User: I have a target and an antibody Fv to improve against it. The target is an endonuclease/exonuclease/phosphatase family protein from Bacillaceae, possibly one domain of a longer chain.
Target sequence: MNNFAKKNVNNKAVILGDYNTGLSEDAQGVPFYGMEFMRNLLDLGWIDTWRYTHGNFSGYSWYSTKGNGFRIDHVFASPILYEVILESYFSHQERMSKISDHSVLIVELAI
Starting HC and LC sequences: VH: EVQLQQSGTVLARPGASVKMSCEASGYTFTDDIMHWVKQRPGQGLEWIGAIDLENGDTSYIQKFKGKAKLTAVTSTTSVYMELSSLTNEDSAVYYCTLRLPPGSLYYWGQGTLVTVSA VL: EIVLTQSPVTLSVTPGDSVSLSCRASRDILRNLHWFQQTSHESPRLLIKYASHSASGIPSRFSGSGSGTDFTLSINSVETEDFGMYFCQQRYDTPYTFGGGTKLEIK

Predicted structure:
């Protein structure tokens, strides 16, 4: 992942998926393993699209059996794409209806 | 369609508290953050704070910490804002506003006028 | 807190004139800068989102540009309905501050 991120940071690119990690502000419970992965992406200039549209608010895509929330689903956009980020948000209906144990992350880009 | 209906005009005395409401109707389950904005007569817009409608998390500008309190009622789509220790500086129109990510739609309530006078 | 400085404070023009309104941020906010219009005693309405993207139903005479710290709202050929207040807001980080506003008034 870091190799792809370094190779493509100056290209129009996105990196998406369930990273099973995040930063400290993305977890209500036990700290994540692998937070350095997220910091490395941000240090390279990749844009966490959900964080970009939500500032320092909390939001979670998955909940533990204890009820602690975690944001572990992310879409990162390369810096050149920041001008076209319109929306990045979770649809929680899929998780709340039990179709999935994760909320769906939806990103809208102009083009 | 989404509509934001705010409570009516409030006349209050200095030192009192006021609690106003904003009811959202017609919205769906997404990450929705309701924002609150103050506008004194003939003046600009001032962001007060916001509340996450799913989890109740709040954020305030420093000036309004301890002054404004946002609460959400989970069984309805209603948000309340309480302003405490009112002064003449609190006389303003207060708006609730909601941005829904699908379609990037912006919704504003009609505003609640608060007048503080001795 | 991110400070937004709008200029000019007041802009007096004749209908048909083209104008530019400035918003400058105290730090880099990428393109997370949004423009609102408030005409008369009604609630503000969104004109431009993310620096340059028109909101639904906004006349094409309104356009936005800029990134980083310097942003511009342009109105090409001002119409009588355009007179009123214009505010920028950043949504890069809380608190989501507004600029002080620019009043567009008839000369």
């Amino acid at each position: 992942m870091n190799n792809f991120a370094k190779k493509n940071v100056n290209n129009k690119a996105v990196i998406l998926g369930d990273y099973n990690t995040g930063l400290s502000e993305d977890a209500q419970g036990v700290p994540f393993y692998g937070m350095e992965f997220m910091r490395n992406l941000l240090d390279l200039g990749w844009i966490d699209t959900w964080r970009y549209t939500h500032g320092n608010f909390s939001g979670y895509s998955w909940y533990s059996t204890k009820g602690n929330g975690f944001r572990i689903d992310h879409v990162f956009a390369s810096p050149i794409l920041y001008e076209v980020i319109l929306e990045s948000y979770f649809s929680h209906q899929e998780r709340m209806s039990k179709i999935s144990d994760h909320s769906v992350l939806i990103v809208e880009l102009a083009i | 369609e989404v509509q934001l209906q705010q409570s009516g005009t409030v006349l209050a005395r200095p030192g009192a508290s006021v609690k106003m409401s904003c009811e959202a109707s017609g919205y769906t389950f997404t990450d929705d953050i309701m924002h609150w904005v103050k506008q004194r007569p003939g003046q600009g817009l001032e962001w007060i704070g916001a509340i996450d409608l799913e989890n109740g998390d709040t954020s305030y500008i420093q000036k309004f910490k301890g002054k404004a309190k946002l609460t959400a009622v989970t069984s309805t789509t209603s948000v309340y804002m309480e302003l405490s220790s009112l002064t003449n500086e609190d006389s303003a129109v207060y708006y609730c506003t909601l941005r829904l990510p699908p379609g990037s739609l912006y919704y504003w309530g009609q505003g609640t006028l608060v007048t503080v006078s001795a | 807190e991110i400070v937004l400085t709008q200029s000019p404070v007041t802009l007096s023009v004749t209908p048909g004139d083209s104008v530019s309104l400035s918003c400058r941020a105290s730090r880099d906010i990428l393109r997370n800068l949004h423009w609102f219009q408030q005409t008369s005693h009604e609630s503000p309405r969104l004109l431009i989102k993310y620096a340059s993207h028109s909101a639904s139903g906004i006349p094409s005479r309104f356009s936005g540009s800029g990134s980083g710290t310097d942003f511009t709202l342009s109105i090409n050929s001002v119409e009588t309905e355009d007179f009123g207040m214009y505010f920028c807001q950043q949504r890069y980080d809380t608190p989501y501050t507004f600029g002080g506003g620019t009043k567009l008034e008839i000369k």
Where does the antibody sit?

Model: Numbering runs sequentially along each chain. The modelled site combines the target stretch Trp50 to Tyr60, the segment Tyr82 to Phe90, and His92, Gln93 and Arg95. HC Asp31 hydrogen-bonds to target Trp50, His54 and His92, while HC Glu54 forms a salt bridge with target Arg95. HC Arg99, Pro101 and Ser104 lie near target Glu87. The LC covers target Tyr52, Tyr82, Glu83 and Leu86, and its CDR3 reaches Asn56 and Phe57. No binding has been measured here: the structures and every effect we discuss are computed predictions.

User: Start with LC Arg31→Gln. What does the arginine do, and what happens without it?

Model: LC Arg31, in CDR-L1, lies against target Tyr82 and Glu83, and its side chain hydrogen-bonds to the backbone of Glu83. The mutation is predicted to leave binding about the same, so the starting design remains the running best. Gln31 keeps contact with Glu83 but loses Tyr82 and the hydrogen bond. Perhaps a polar, uncharged side chain is simply adequate beside Glu83.

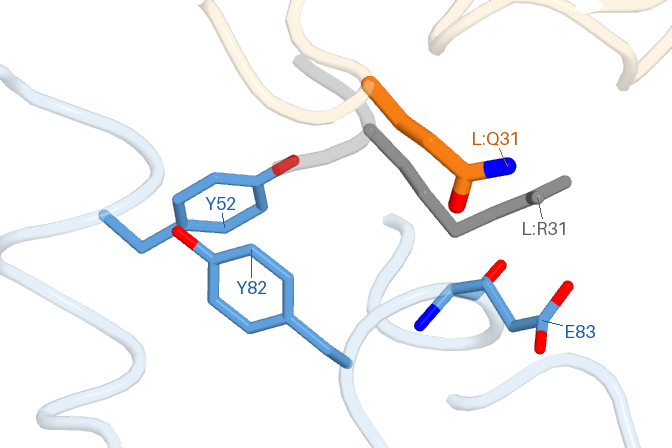
LC Arg31→Gln beside target Tyr52, Tyr82 and Glu83, with the old side chain gray, the new one orange and the target's residues blue. These views use one predicted model apiece and draw its polar contacts as dashes; the text follows the consensus of the predictions, so the two can differ.

User: Next, HC Pro101→Tyr, in CDR-H3.

Model: HC Pro101 rests against target Glu87 and Tyr89. Replacing it with tyrosine is predicted to boost binding, and this candidate becomes the running best. Tyr101 touches the same two residues, and the backbone of neighbouring HC Gly103 gains a hydrogen bond to Glu87. There are costs: HC Arg99 loses its salt bridge with Glu87, and HC Pro102 loses its contact with Tyr89. A likely reason for the gain is that tyrosine brings an aromatic ring to Tyr89 and a polar hydroxyl to a site that includes charged Glu87.

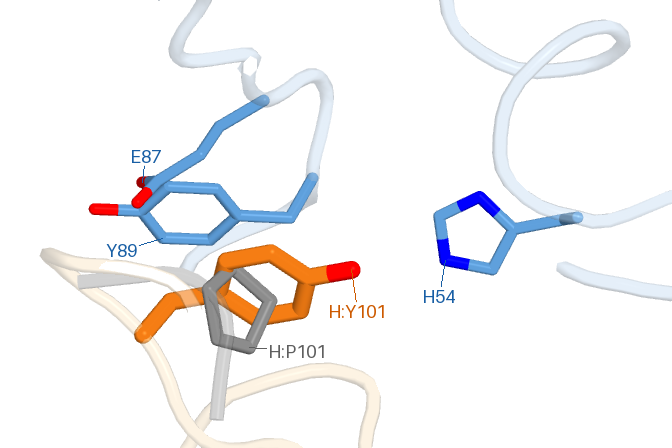
HC Pro101→Tyr in CDR-H3, with target His54, Glu87 and Tyr89.

User: Keeping Tyr101, consider a pair: HC Ile33→Thr with LC Arg31→Leu.

Model: HC Ile33, in CDR-H1, sits against target Phe57. LC Arg31 still touches Tyr82 and Glu83, with its side chain bonded to the backbone of Glu83, and its own backbone now hydrogen-bonds to Tyr52. With both mutations, the modelled interaction gets weaker, so the running best is unchanged. Thr33 still meets Phe57, and Leu31 still meets Tyr82 and Glu83, but both of Arg31's hydrogen bonds are gone. Losing them may contribute, as may the smaller, more polar threonine beside Phe57; the pair cannot tell us which matters.

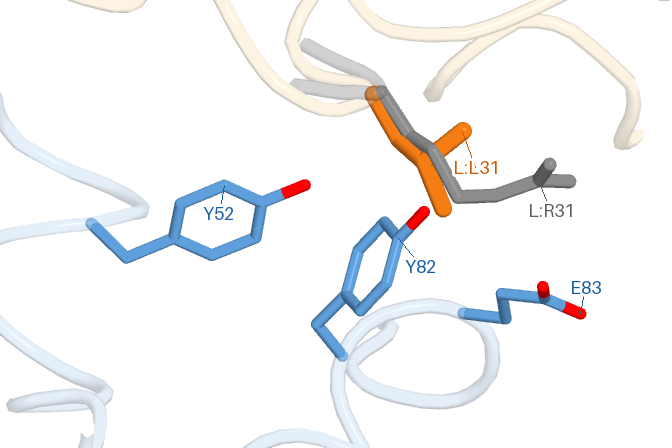
LC Arg31→Leu in CDR-L1, with target Tyr52, Tyr82 and Glu83.

User: What about HC Ser104→Asn, back on the running best?

Model: The backbone of HC Ser104 hydrogen-bonds to target Glu87. The asparagine candidate is predicted to bind more weakly and is not carried forward. Yet Asn104 keeps that backbone bond and adds side-chain contact with Glu87. The contacts therefore don't explain the loss; the extra bulk may cost more than it returns.

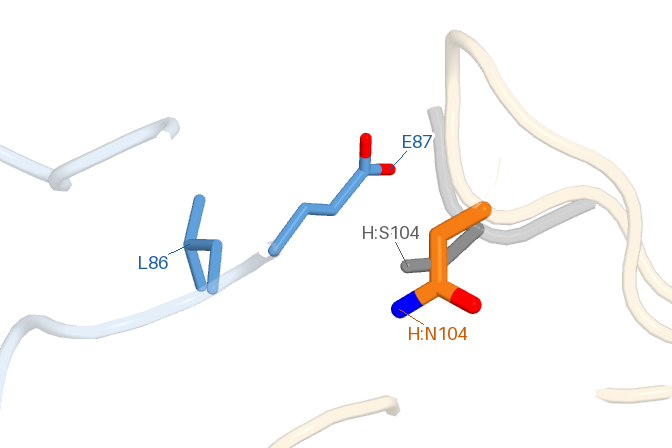
HC Ser104→Asn in CDR-H3, with target Leu86 and Glu87.

User: Then two neighbours together: HC Tyr101→Ile and HC Pro102→His.

Model: HC Tyr101 covers target Glu87 and Tyr89, while HC Pro102 only grazes them. This double mutation is predicted to diminish binding severely, and the running best stands. The model doesn't place the altered loop reliably against the target, so no new contacts can be read from it. Isoleucine removes both the ring and the hydroxyl of Tyr101, a plausible source of trouble, but the histidine's share can't be separated.

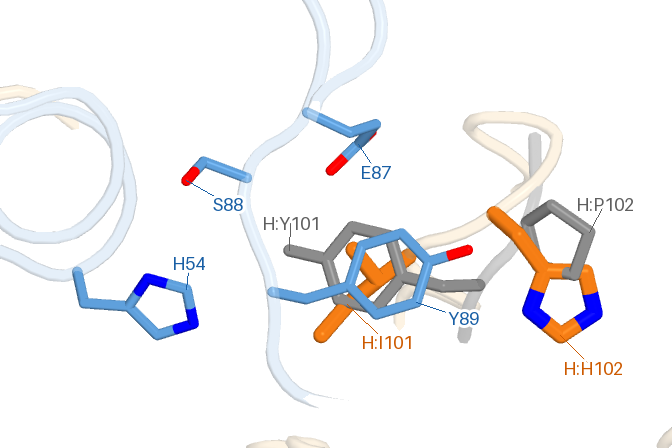
HC Tyr101→Ile and HC Pro102→His, with target His54, Glu87, Ser88 and Tyr89.

User: Back to the light chain: LC Arg31→Phe.

Model: In the running best, LC Arg31 contacts target Tyr82 and Glu83, bonds through its side chain to the backbone of Glu83, and bonds through its own backbone to Tyr52. With phenylalanine, the candidate is predicted to bind more tightly, and it becomes the running best. Phe31 gives up the side-chain hydrogen bond but keeps the backbone bond to Tyr52 and the contacts with Tyr82 and Glu83. An aromatic ring is probably a better match for Tyr82 than a charged chain.

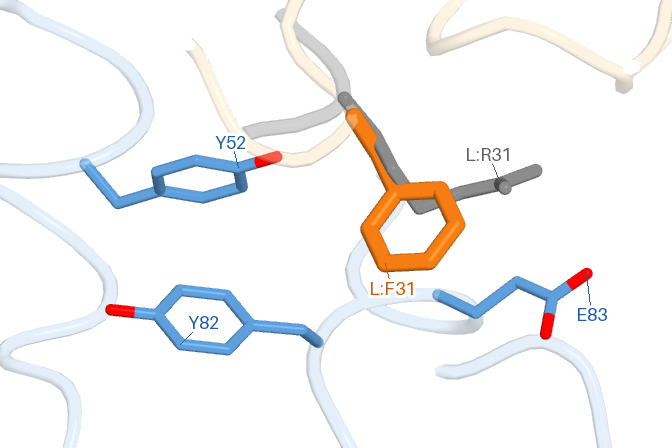
LC Arg31→Phe in CDR-L1, with target Tyr52, Tyr82 and Glu83.

User: Does LC Tyr92→Phe in CDR-L3 change anything? It only removes a hydroxyl.

Model: LC Tyr92 makes light contact with target Tyr52 and Gly55. The prediction is essentially level, so Tyr92 stays in the running best. Phe92 still brushes Gly55 but no longer reaches Tyr52. The hydroxyl made no hydrogen bond to the target in the model, which fits the small effect.

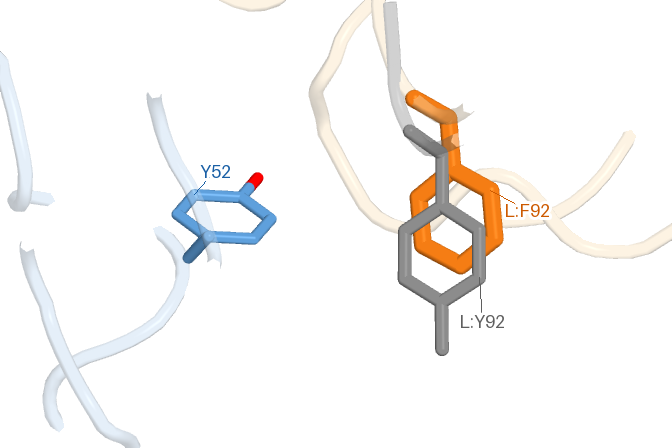
LC Tyr92→Phe in CDR-L3, with target Tyr52.

User: And LC Leu30→Met, next to Phe31?

Model: LC Leu30 sits against target Tyr52 and Tyr82. Methionine here is predicted to bind more weakly, so the leucine is kept. Met30 touches the same two tyrosines, so the contact picture doesn't account for the drop. One possibility is that the more flexible methionine pays more to be held in place.

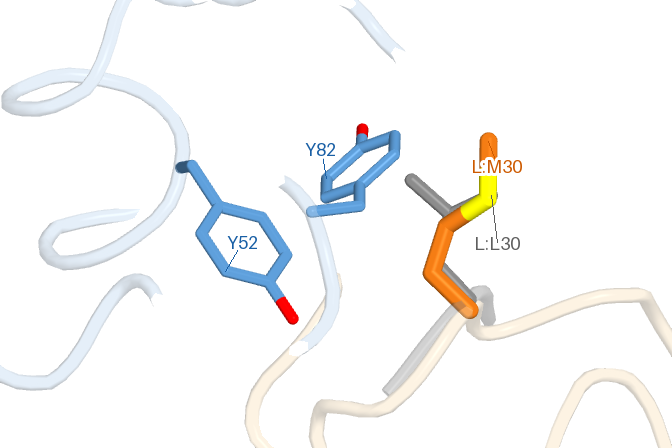
LC Leu30→Met in CDR-L1, with target Tyr52 and Tyr82.

User: Return to HC Tyr101, this time alone: HC Tyr101→Glu.

Model: Tyr101 is still the residue lying over target Glu87 and Tyr89. Switching it to glutamate makes the modelled interaction far weaker, and the running best is unchanged. The new side chain has no dependable placement, so its contacts can't be described. The likely problem is charge: a negative side chain would replace an aromatic one close to negatively charged Glu87.

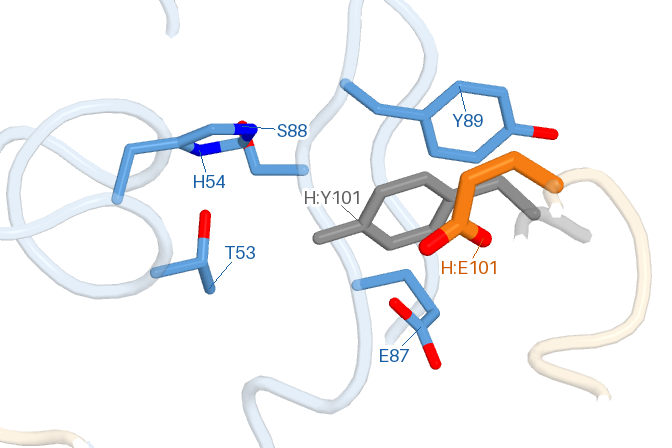
HC Tyr101→Glu in CDR-H3, with target Thr53, His54, Glu87, Ser88 and Tyr89.

User: Now a pair across the chains: HC Arg99→Lys and LC Tyr96→Phe.

Model: The side chain of HC Arg99 now hydrogen-bonds to the backbone of target Thr53. LC Tyr96 bonds through its side chain to the backbone of His54 and lies against Phe57. Together the mutations are predicted to bind about as well as the running best, which is retained. Lys99 has no lasting contact with the target, and Phe96 keeps Phe57 but loses the bond to His54. Elsewhere, HC Ser104 gains a side-chain hydrogen bond to Glu87 and LC Thr94 touches Asn56, which may offset those losses.

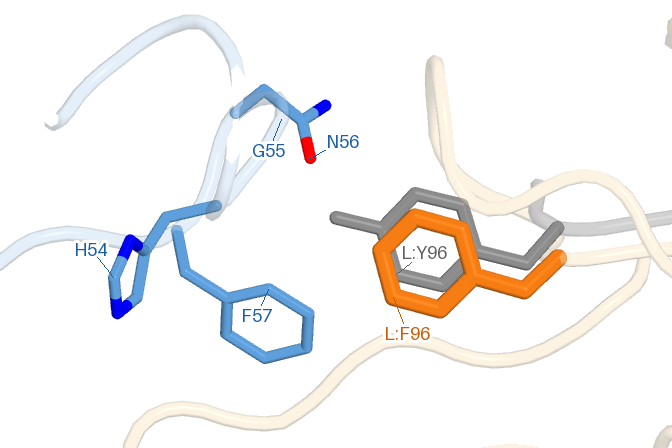
LC Tyr96→Phe in CDR-L3, with target His54, Gly55, Asn56 and Phe57.

User: Consider LC Tyr92→Phe again, now joined by LC Thr94→Asp.

Model: LC Thr94 hydrogen-bonds to target Asn56 and sits against Phe57, while Tyr92 has its light contact with Tyr52 and Gly55. The pair is predicted to bind much more weakly, so neither mutation is adopted. Asp94 touches Asn56 but loses both the hydrogen bond and Phe57; Phe92 loses its target contacts, and the backbones of LC Phe31 and Asn32 lose their bonds to Tyr52. Since Tyr92→Phe alone made no real difference, suspicion falls on Asp94, whose charge is a poor match for Phe57, though the combination itself could matter.

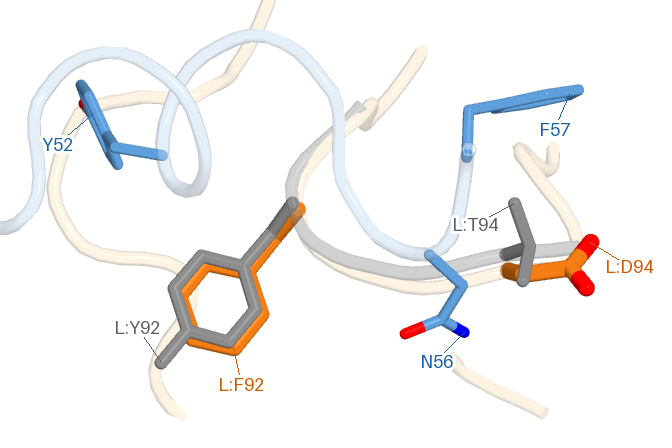
LC Thr94→Asp and LC Tyr92→Phe, with target Tyr52, Asn56 and Phe57.

User: What of a larger aromatic at HC 101: HC Tyr101→Trp, together with HC Pro102→Val?

Model: Again Tyr101 covers target Glu87 and Tyr89, with Pro102 at their edge. For this pair, binding is predicted to fall sharply, and the running best holds. The model gives no trustworthy position for either new side chain. Tryptophan's greater bulk may not fit here, but the loss of Pro102 could be just as important.

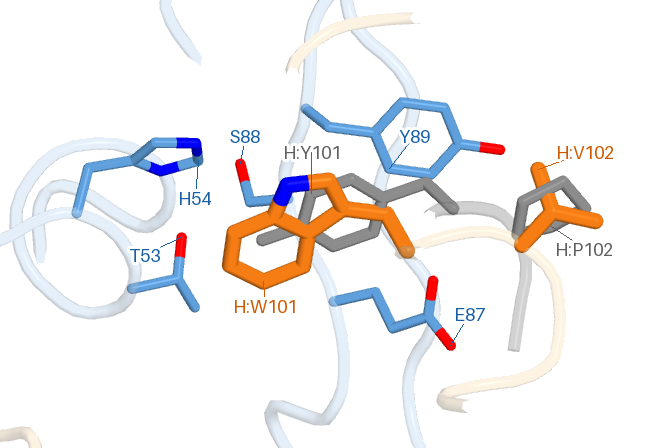
HC Tyr101→Trp and HC Pro102→Val, with target Thr53, His54, Glu87, Ser88 and Tyr89.

User: Then take HC Pro102 by itself: HC Pro102→Arg.

Model: Pro102 makes only slight contact with target Glu87 and Tyr89. Arginine is predicted to diminish binding, so the proline remains. That is surprising from the contacts: Arg102 lies against Tyr89 and hydrogen-bonds to Ser91, HC Arg99 regains its salt bridge with Glu87, and Tyr101 reaches Thr53 and His54. Against this, HC Gly103 loses its backbone bond to Glu87 and HC Thr30 loses Tyr89. The tally doesn't explain the result; disturbance of the loop around proline is one possibility.

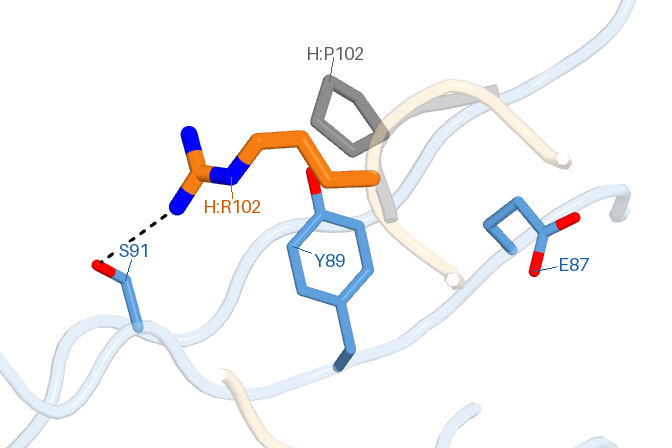
HC Pro102→Arg in CDR-H3, with target Glu87, Tyr89 and Ser91.

User: Now HC Asp52→Tyr with LC Phe31→Tyr.

Model: HC Asp52, in CDR-H2, only skims target Ser58. LC Phe31 contacts Tyr82 and Glu83 and bonds through its backbone to Tyr52. The two mutations together are predicted to boost binding, giving a new running best. HC Tyr52 now lies against Phe57, Ser58 and Gly59, while LC Tyr31 keeps all of Phe31's contacts. HC Asp31 also regains its hydrogen bond to His92, though HC Phe29 and Thr30 lose contacts with Met96 and Tyr89. The new aromatic surface beside Phe57 is a likely contributor, but the pair doesn't isolate either mutation.

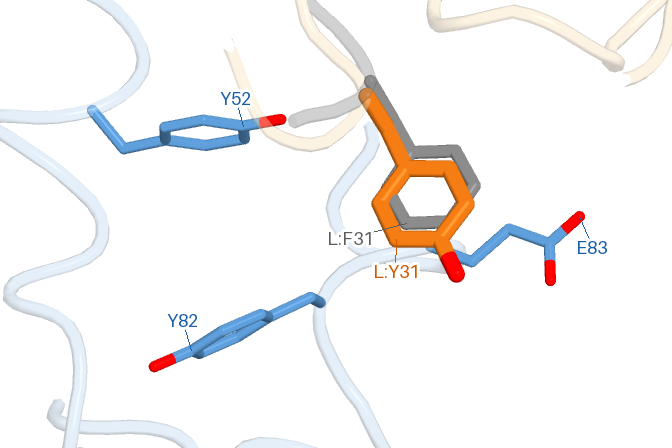
LC Phe31→Tyr in CDR-L1, with target Tyr52, Tyr82 and Glu83.

User: On that version, what does HC Pro102→Ser do?

Model: Pro102 now rests against target Tyr89. With serine, the candidate is predicted to bind more weakly, and Pro102 is kept. Ser102 still touches Tyr89, and Arg99 regains its salt bridge with Glu87, but Tyr101 loses Glu87 and the backbones of Gly103 and Ser104 lose their bonds to it. Serine is smaller and allows a more flexible backbone than proline, which may loosen the loop.

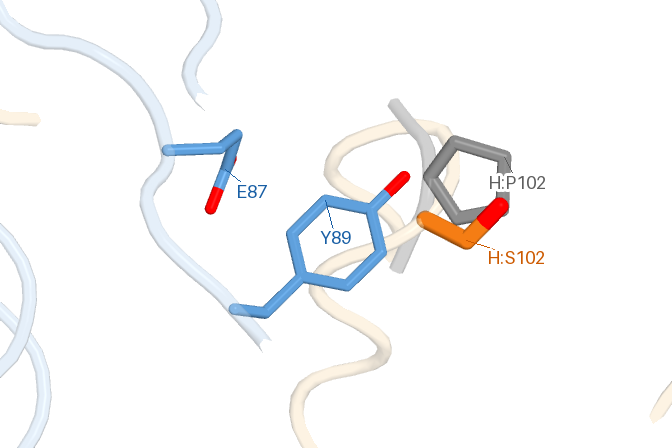
HC Pro102→Ser in CDR-H3, with target Glu87 and Tyr89.

User: Which design is best overall, and what does this target want from a binder?

Model: The best is the candidate carrying HC Asp52→Tyr, HC Pro101→Tyr and LC Arg31→Tyr, the last reached by way of phenylalanine. It is predicted to bind far more tightly than the start, with moderate confidence in the modelled interface.
Final HC and LC sequences: VH: EVQLQQSGTVLARPGASVKMSCEASGYTFTDDIMHWVKQRPGQGLEWIGAIYLENGDTSYIQKFKGKAKLTAVTSTTSVYMELSSLTNEDSAVYYCTLRLYPGSLYYWGQGTLVTVSA VL: EIVLTQSPVTLSVTPGDSVSLSCRASRDILYNLHWFQQTSHESPRLLIKYASHSASGIPSRFSGSGSGTDFTLSINSVETEDFGMYFCQQRYDTPYTFGGGTKLEIK

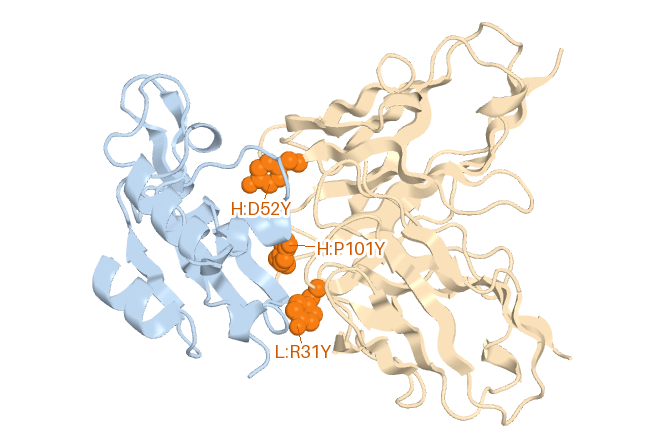
The whole final complex, with the target pale blue, the binder pale orange and the side chains that differ from the start shown as orange spheres.

User: And the lessons to carry into a new design?

Model: The predictions favor tyrosine at HC 101, facing target Glu87 and Tyr89. Glutamate there is strongly disfavored; isoleucine and tryptophan also fared badly, but each came with a change at 102. Keep proline at HC 102, since arginine and serine each weakened the prediction alone, and keep the small serine at HC 104 in preference to asparagine.

At LC 31, beside target Tyr82 and Glu83, they favor an aromatic side chain. Phenylalanine helped alone, whereas tyrosine's own effect is unresolved. Glutamine was merely neutral, and leucine is doubtful because it was tried only in a losing pair. Leucine suits LC 30 better than methionine.

Around target Phe57, tyrosine at HC 52 is promising but unproven alone. Keeping HC Ile33 is prudent, and an acidic residue at LC 94 is best avoided, although both cautions come from paired mutations. LC 92 tolerates phenylalanine, and the pair at HC 99 and LC 96 was neutral overall, so those positions look like less rewarding places to search.

Finally, HC Asp31 and Glu54 were never varied. Their modelled polar contacts with target His54, His92 and Arg95 make acidic side chains there sensible to retain.